# Nanobody variants against a phage protein

The target is a phage protein with the sequence: MITEILKAYDDMAIPAMNVSQLRGETERLSELIGYLIEKAKAYREEKDIKGAEAIEQIVLDDLYFEFESVHGQFEEEFKNWEQKYKRFENVCKYYGVPVPTLKDNNVIQFRKGVK

The starting nanobody, numbered sequentially like the target, is: EVQLVESGGGVVQPGGSLRLSCAASGFTSFFVNLYWYRQAAGIERELIAYITRRGETNYVDSVKGRFTISRDNSENTMYLQMNSLRAEDTGLYYCARGYTRPGEPPTDESDIHHWGQGTLVTVSS

Here is the predicted structure of the unmutated complex.
């Protein structure tokens, strides 16, 4: 019977969906932050310091706080997914079933490596 | 407008210690990266240490184990503790401040938006 394998597979479903959604939110925030950083640089090149500081304040007070919150949630959900995946892998091995490549490359490709 | 002011430079004998401070005024944030650069006479300014918005530190090999960078966001101040000073540590020390897109390394000088005026450190016998 494959009931334990199916349950271990199903236990990954919600964490995988949450990781995928949080990754998308994290990437969108990162792109917006990058765009606004470049816009602030352009304002400084034009000597519009107040314009640059206004953008920088939005990036540093609002968007970075949101990014760190979402990224923290992503990292927690990623750990939850990893635990479920490891259990699925162990259940497959116990019954002698080959472990399919279920790692989502999209889930793995975005990792925290901020220096 | 943001201003960075270094202090704590001076003359010290080899093997001695100094603590540099960099005080920021104007707009402040927990999410900026902070840097120490140094410039010896006749040489381009070089990055020697940085501390990221998340508190991660990095040092060039020539200062590892001797220098410690830290930040105190409640005081808008960054520090560089310099121990076991050597003659080659002589130079003008600049603090700097910038920010990057998340996930990008903070080592590109083009990401720096504000520089201090520098504080002189002289290590001599």
């Amino acid at each position: 019977m494959i009931t334990e394998i199916l349950k271990a597979y199903d236990d990954m479903a919600i964490p995988a969906m949450n990781v995928s959604q949080l990754r998308g939110e994290t990437e969108r925030l990162s792109e917006l932050i990058g765009y606004l950083i470049e816009k602030a640089k352009a304002y400084r090149e034009e000597k519009d310091i107040k314009g640059a500081e206004a953008i920088e304040q939005i990036v540093l007070d609002d968007l970075y706080f949101e990014f760190e919150s979402v990224h923290g949630q992503f990292e927690e959900e990623f750990k939850n997914w990893e635990q479920k995946y490891k259990r699925f892998e162990n259940v497959c091995k116990y019954y002698g079933v080959p472990v399919p490549t279920l790692k989502d490359n999209n889930v793995i490709q975005f990792r925290k490596g901020v220096k | 407008e943001v201003q960075l002011v270094e202090s704590g430079g001076g003359v010290v004998q080899p093997g001695g210690s100094l603590r540099l401070s960099c005080a920021a005024s104007g707009f402040t944030s927990f999410f900026v990266n902070l840097y120490w650069y140094r410039q010896a006479a006749g040489i381009e300014r070089e990055l020697i240490a940085y501390i990221t918005r998340r508190g991660e530190t990095n040092y060039v090999d020539s200062v590892k184990g001797r220098f410690t960078i830290s930040r105190d966001n409640s005081e808008n101040t960054m520090y560089l503790q310099m121990n076991s000073l050597r003659a080659e540590d002589t130079g003008l020390y600049y603090c700097a401040r910038g920010y990057t897109r998340p996930g990008e390394p903070p080592t590109d000088e083009s990401d720096i938006h504000h520089w201090g005026q520098g504080t002189l450190v002289t290590v001599s016998s």

All structures, and all effects of mutations on binding, are computed rather than measured.

## S29L + S110Q

For the S29L + S110Q variant, predicted affinity falls relative to the starting design. Before mutation, binder S29 in CDR1 rests against target L60, and binder S110 in CDR3 only grazes target K41. The larger side chains may crowd these sites, but the variant has no reliable pose to show this. The starting design is kept.

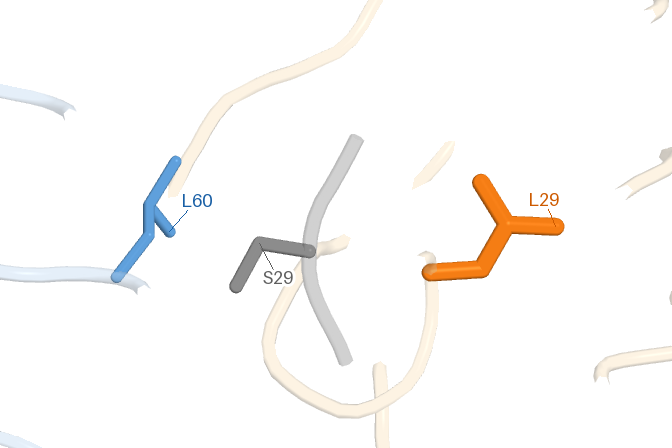
S29L beside target L60, with the old side chain in gray, the new one in orange and target residues in blue. These views use one predicted model apiece and draw its polar contacts as dashes; the text goes by what most predictions agree on, which may be fewer bonds.

## Y50M + Y99P

Computed affinity following Y50M + Y99P turns out lower. Binder Y50 in CDR2 makes no lasting contact, whereas Y99 in CDR3 lies across target I37, E56 and L60. Proline removes the aromatic ring and restricts the backbone, a plausible cause, although the variant cannot be placed with confidence. Neither mutation is retained.

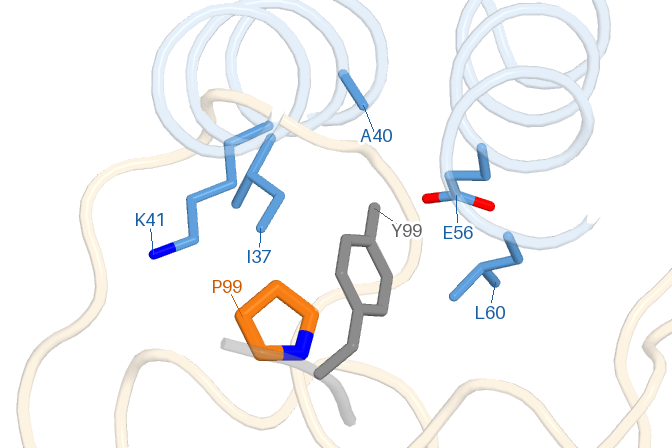
Y99P laid onto the earlier pose, near target I37, E56 and L60.

## R101G + D111E

Owing to R101G + D111E, the modelled complex weakens, and the pair is dropped. In the starting CDR3, R101 hydrogen-bonds to target S30 and covers target G34, while D111 forms a salt bridge with target K41. Glycine removes the first side chain, and glutamate lengthens the second while keeping its charge. Either could matter, and the new contacts are uncertain.

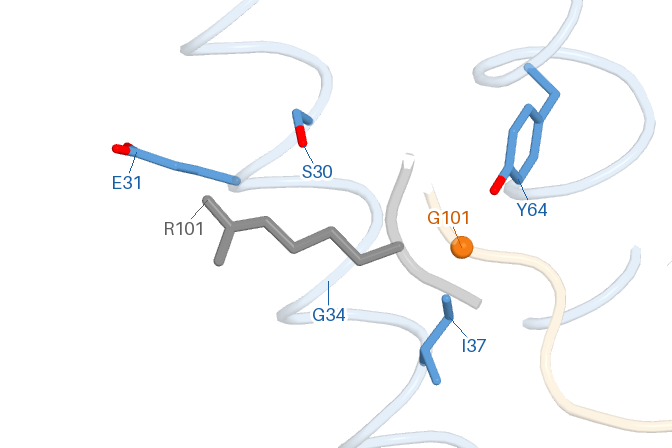
R101G superimposed on the earlier pose, near target S30 and G34.

## T52E + E56R

Predicted engagement of the target by the T52E + E56R variant wanes. Binder T52 and E56, both in CDR2, have no stable target contact, and the variant yields no dependable pose. The mutations add one charge and reverse another, but the contacts do not explain the loss. Both are discarded.

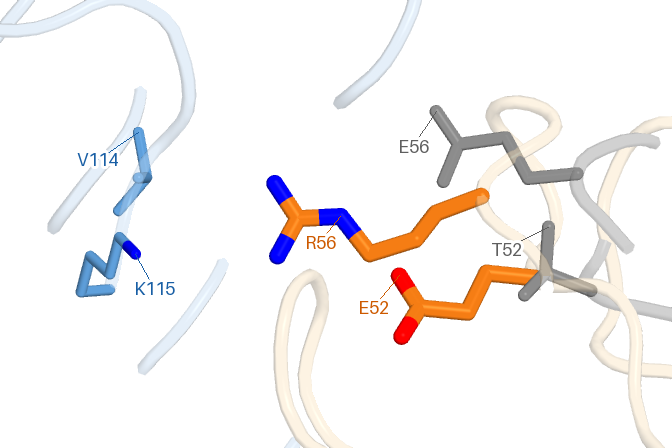
Binder mutations T52E and E56R, with target V114 and K115.

## T52N + R101L

Judged against the best design so far, still the starting one, T52N + R101L confers diminished predicted binding and is set aside. Binder T52 has no steady partner to lose, but leucine at position 101 cannot reproduce arginine's hydrogen bond to target S30. This suggests that nonpolar bulk is insufficient there, though the variant's placement is unresolved.

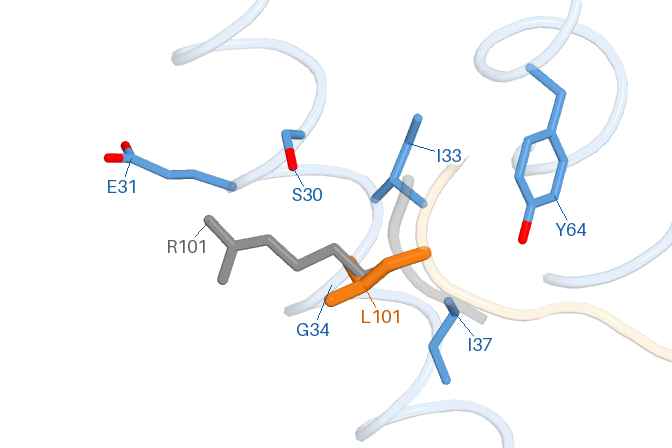
R101L near target S30, G34 and I37.

## P102M + P106Q

With P102M + P106Q in place, the target is expected to be engaged worse than by the starting design, which stays. Of these CDR3 prolines, P102 nestles among target S30, I33, Y64 and F67, while P106 has no consistent contact. A flexible methionine may fit less well than the compact ring, or losing two prolines may loosen the loop. No reliable pose distinguishes these explanations.

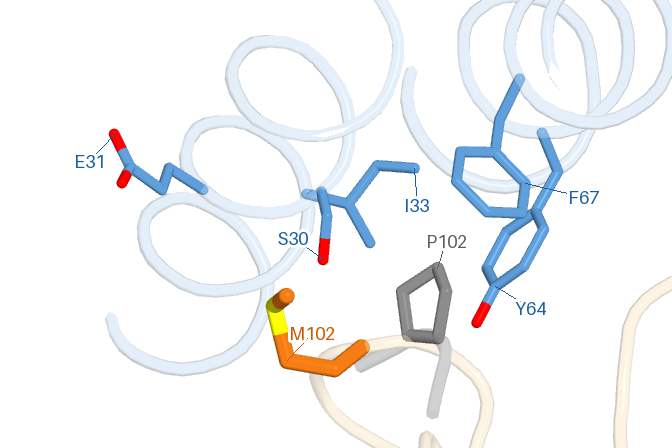
P102M laid onto the earlier pose, among target S30, I33, Y64 and F67.

## P105W

For the P105W variant, predicted affinity stays about level. Binder P105 in CDR3 has no lasting target contact, and the tryptophan cannot be confidently located. The position appears to tolerate bulk without benefiting from it, and proline is kept.

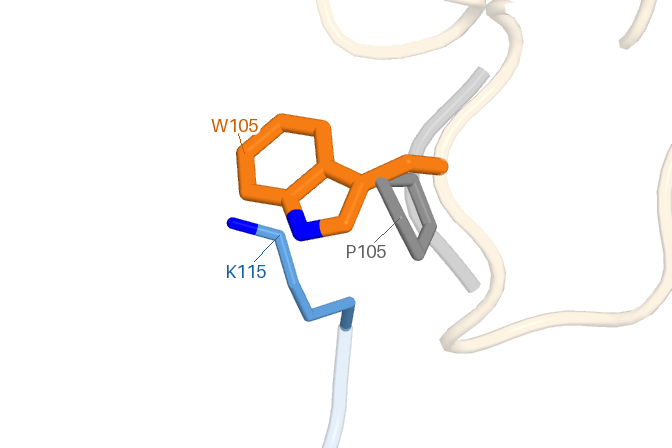
P105W with target K115.

## Y99N + P106Y

Modelled affinity following Y99N + P106Y turns out lower, so the starting design remains. Asparagine is small and polar, and probably cannot replace the packing of binder Y99 against target I37, E56 and L60. Binder P106 has no steady contact, but with the variant's pose uncertain, an effect on loop shape remains possible.

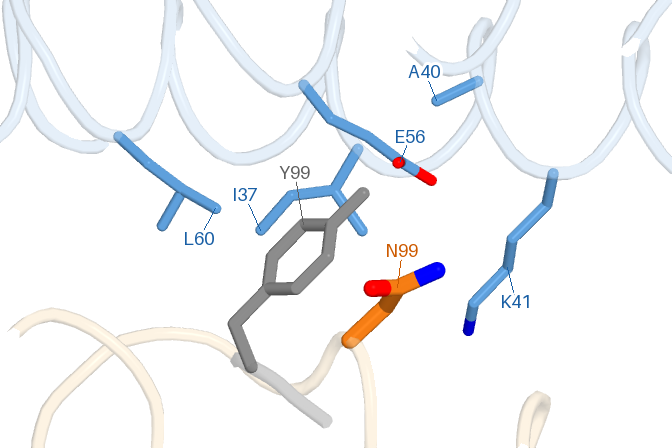
Y99N superimposed on the earlier pose, near target I37, E56 and L60.

## Y99L + H113T

Owing to Y99L + H113T, the modelled complex strengthens, and this variant becomes the best design so far. Binder L99 keeps the contacts with target I37, E56 and L60 and adds Y64, consistent with a site that accepts large hydrophobic side chains. Binder H113 in CDR3 only brushes target K41, R44 and E56, whereas T113 makes a backbone hydrogen bond with target R44 and packs against target E56.

Elsewhere, binder H114 gains a hydrogen bond to target E53, and binder F27 loses contact with target Q57 and D61. The gain cannot be assigned to either mutation alone.

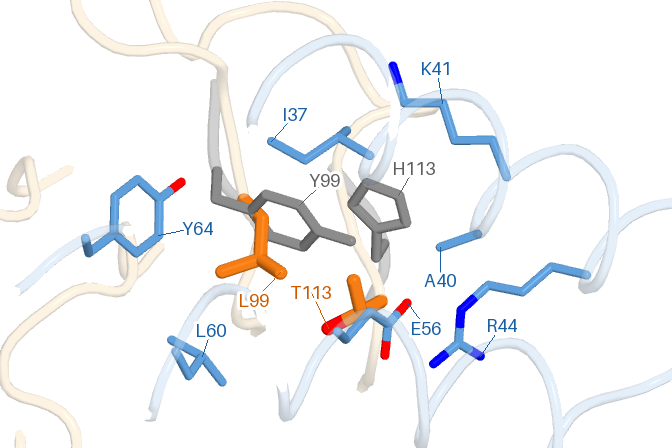
Y99L and H113T with target I37, R44, E56, L60 and Y64.

## P102E

Predicted engagement by the P102E variant wanes sharply, and the mutation is rejected. In the best design so far, binder P102 sits against target I33, Y64 and F67. The variant has no trustworthy pose, but a carboxylate would be costly to bury in this largely hydrophobic patch, and proline's backbone constraint is also lost.

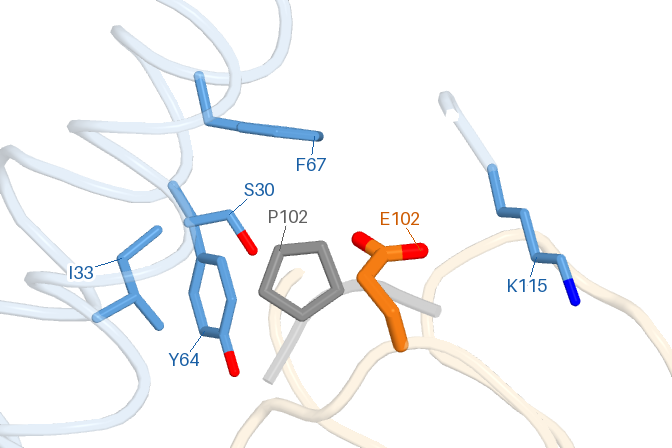
P102E laid onto the earlier pose, among target I33, Y64 and F67.

## R53Y

Judged against the best design so far, R53Y confers improved predicted binding and is carried forward. Binder R53 in CDR2 packs against target Y64 and forms a salt bridge with target E68. Tyrosine keeps the packing and hydrogen-bonds to the glutamate instead, so a ring with a polar tip appears to suit this mixed surface. CDR1 also gains contacts: F27 with target Q57 and L60, and S29 with target L60.

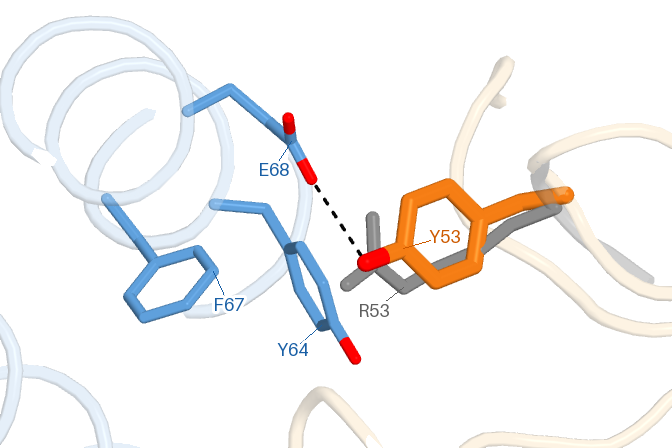
R53Y with target Y64, F67 and E68.

## Y53F + R101T

With Y53F + R101T in place, the target is predicted to be engaged far worse, and neither mutation is kept. Binder F53 touches target E68 but lacks the hydroxyl to bond with it, and no longer packs against target Y64. Binder T101 retains contact with target G34 but loses arginine's hydrogen bond to target S30 and its packing against target E31. Both sets of losses may contribute.

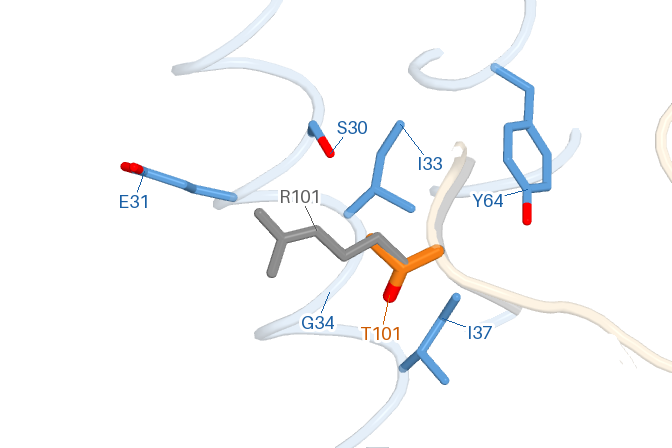
R101T near target S30, E31 and G34.

## F30V + L99Y

For the F30V + L99Y variant, computed affinity rises, making it the best design so far. Binder position 30 in CDR1 has no stable contact with either side chain. The restored Y99 keeps leucine's contacts with target I37, E56 and L60, exchanges V59 and Y64 for A40 and K41, and adds a hydrogen bond to target E56.

Binder S29 gains a hydrogen bond to target D61, and binder T100 and R101 now pack against target Y64 and I37, respectively. Binder F27, S29 and V32 all release target L60. Tyrosine's combination of packing and hydrogen bonding may explain the gain, but an indirect effect of F30V cannot be excluded.

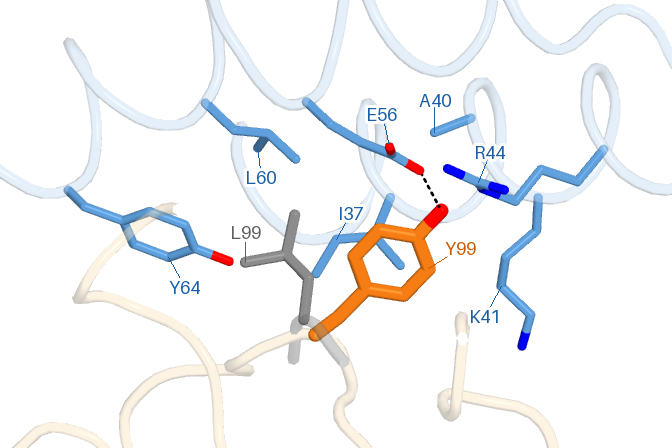
L99Y among target I37, A40, K41, E56 and L60.

## R54S + R101K

Predicted affinity following R54S + R101K turns out much lower, and the pair is discarded. Binder R54 in CDR2 forms a salt bridge with target E68 and a hydrogen bond with target H71. Binder R101 now packs against target I37 and pairs with target E38, close to the like charge of target K41. Serine is short and uncharged, and lysine lacks arginine's broad bonding group, so both sites may suffer. The new contacts are unresolved.

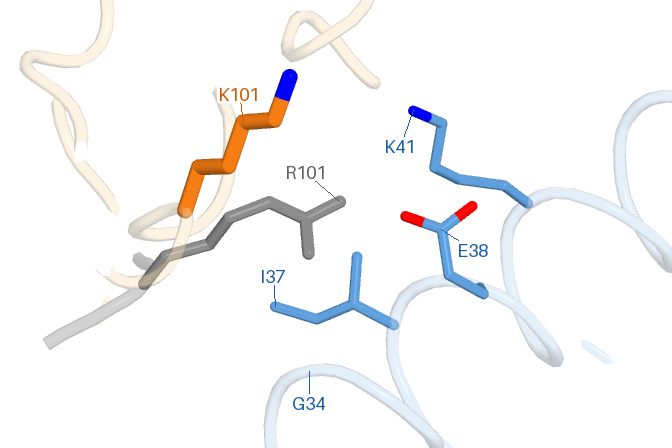
R101K superimposed on the earlier pose, near target I37, E38 and K41.

## R101K

Owing to R101K alone, the modelled complex weakens, and arginine stays. Lysine leaves target I37 and E38 to lie against target E31 and G34, forming a salt bridge with E31. Binder S29 loses its bond to target D61 and binder Y99 loses target A40 and K41, although binder F27, S29 and F31 gain target L60. Positive charge alone thus seems insufficient. The larger loss in the preceding variant suggests that R54S carries its own cost.

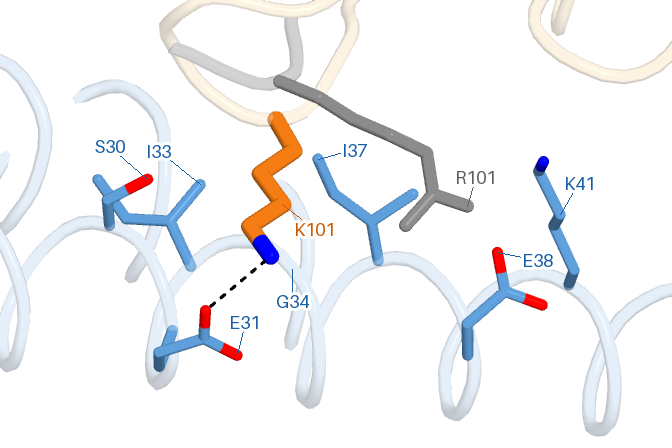
R101K with target E31, G34, I37 and E38.

## R54Y + G103D

Computed engagement by the R54Y + G103D variant drops steeply, so neither mutation is adopted. Tyrosine cannot preserve the salt bridge from binder R54 to target E68. Binder G103 in CDR3 only skims target V114 and K115, and aspartate may restrict the loop there. Both explanations are tentative without a dependable pose.

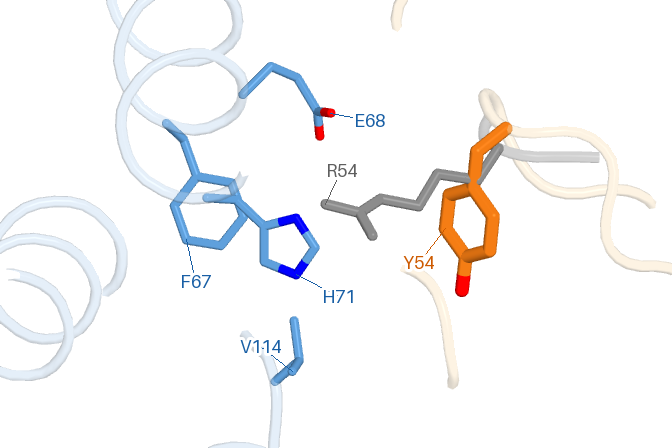
R54Y laid onto the earlier pose, near target E68 and H71.

## R54Y + Y99F

Judged against the best design so far, R54Y + Y99F confers greatly diminished predicted binding and is dropped. Binder position 54 again loses the charge that pairs with target E68, and F99 lacks the hydroxyl for bonding to target E56. The variant's placement is uncertain, and neither mutation's share is isolated.

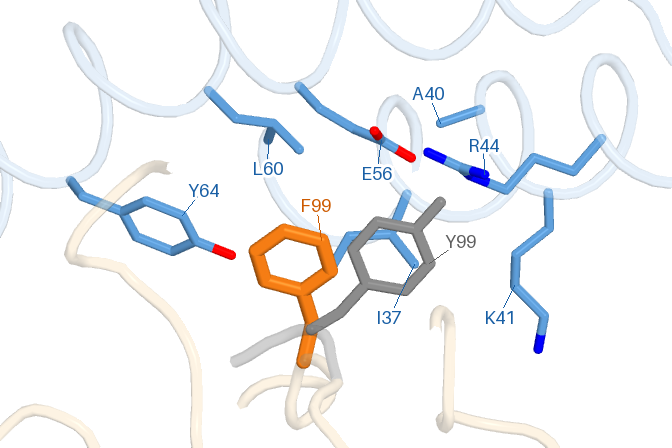
Y99F superimposed on the earlier pose, near target I37, E56 and L60.

## G103E

With G103E in place, the target is expected to be engaged worse than by the best design so far. Binder G103 scarcely reaches target V114 and K115, while E103 packs against the valine without forming a salt bridge to the lysine. Glycine's backbone freedom may be worth more than the added contact, and glycine is retained.

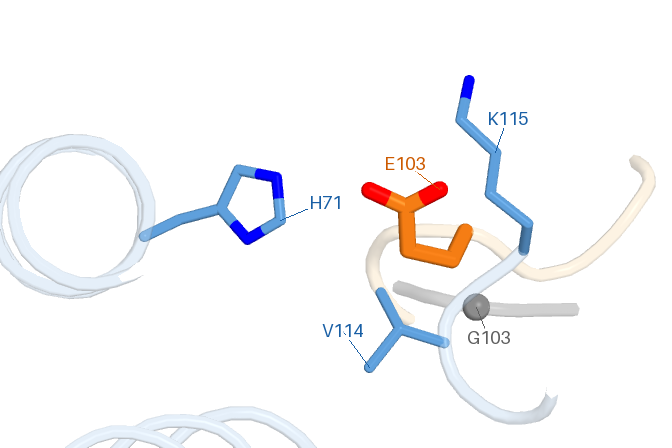
G103E with target H71, V114 and K115.

## Final design and target preferences

The best design overall differs from the start by F30V + R53Y + H113T and is predicted to bind far better, with a moderately confident interface model.

Its sequence is: EVQLVESGGGVVQPGGSLRLSCAASGFTSVFVNLYWYRQAAGIERELIAYITYRGETNYVDSVKGRFTISRDNSENTMYLQMNSLRAEDTGLYYCARGYTRPGEPPTDESDITHWGQGTLVTVSS

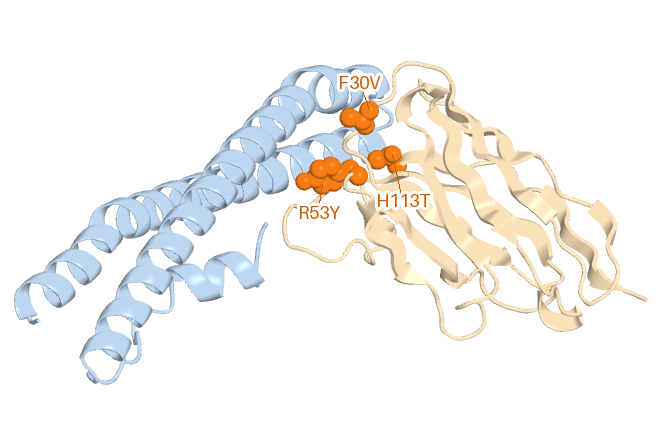
The final complex, with the target in pale blue, the binder in pale orange and the side chains that differ from the start as orange spheres.

On this largely helical site, the predictions favor a binder that combines hydrophobic packing with specific polar bonds. In CDR3, they favor a large hydrophobic residue at position 99 over target I37 and L60, with tyrosine also bonding to target E56. They prefer arginine at 101 near target I37 and E38, proline at 102 against target I33 and F67, and glycine at 103. Binder T100 bonds to target Y64, binder S110 and D111 hold target K41, and binder T113 rests on target R44, though none of these is tested alone.

In CDR2, the predictions favor tyrosine at 53 and arginine at 54, both directed at target E68. CDR1 completes the modelled interface, with aromatic F27 on target Q57, aromatic F31 on target D61, Y64 and F65, and small, polar S29 bonded to target D61.

The predictions disfavor replacing binder R101, even with lysine, and placing acidic residues at 102 or 103. On the less direct evidence of paired mutations, they also disfavor losing R54, introducing proline or asparagine at 99, and exchanging either interface tyrosine for phenylalanine.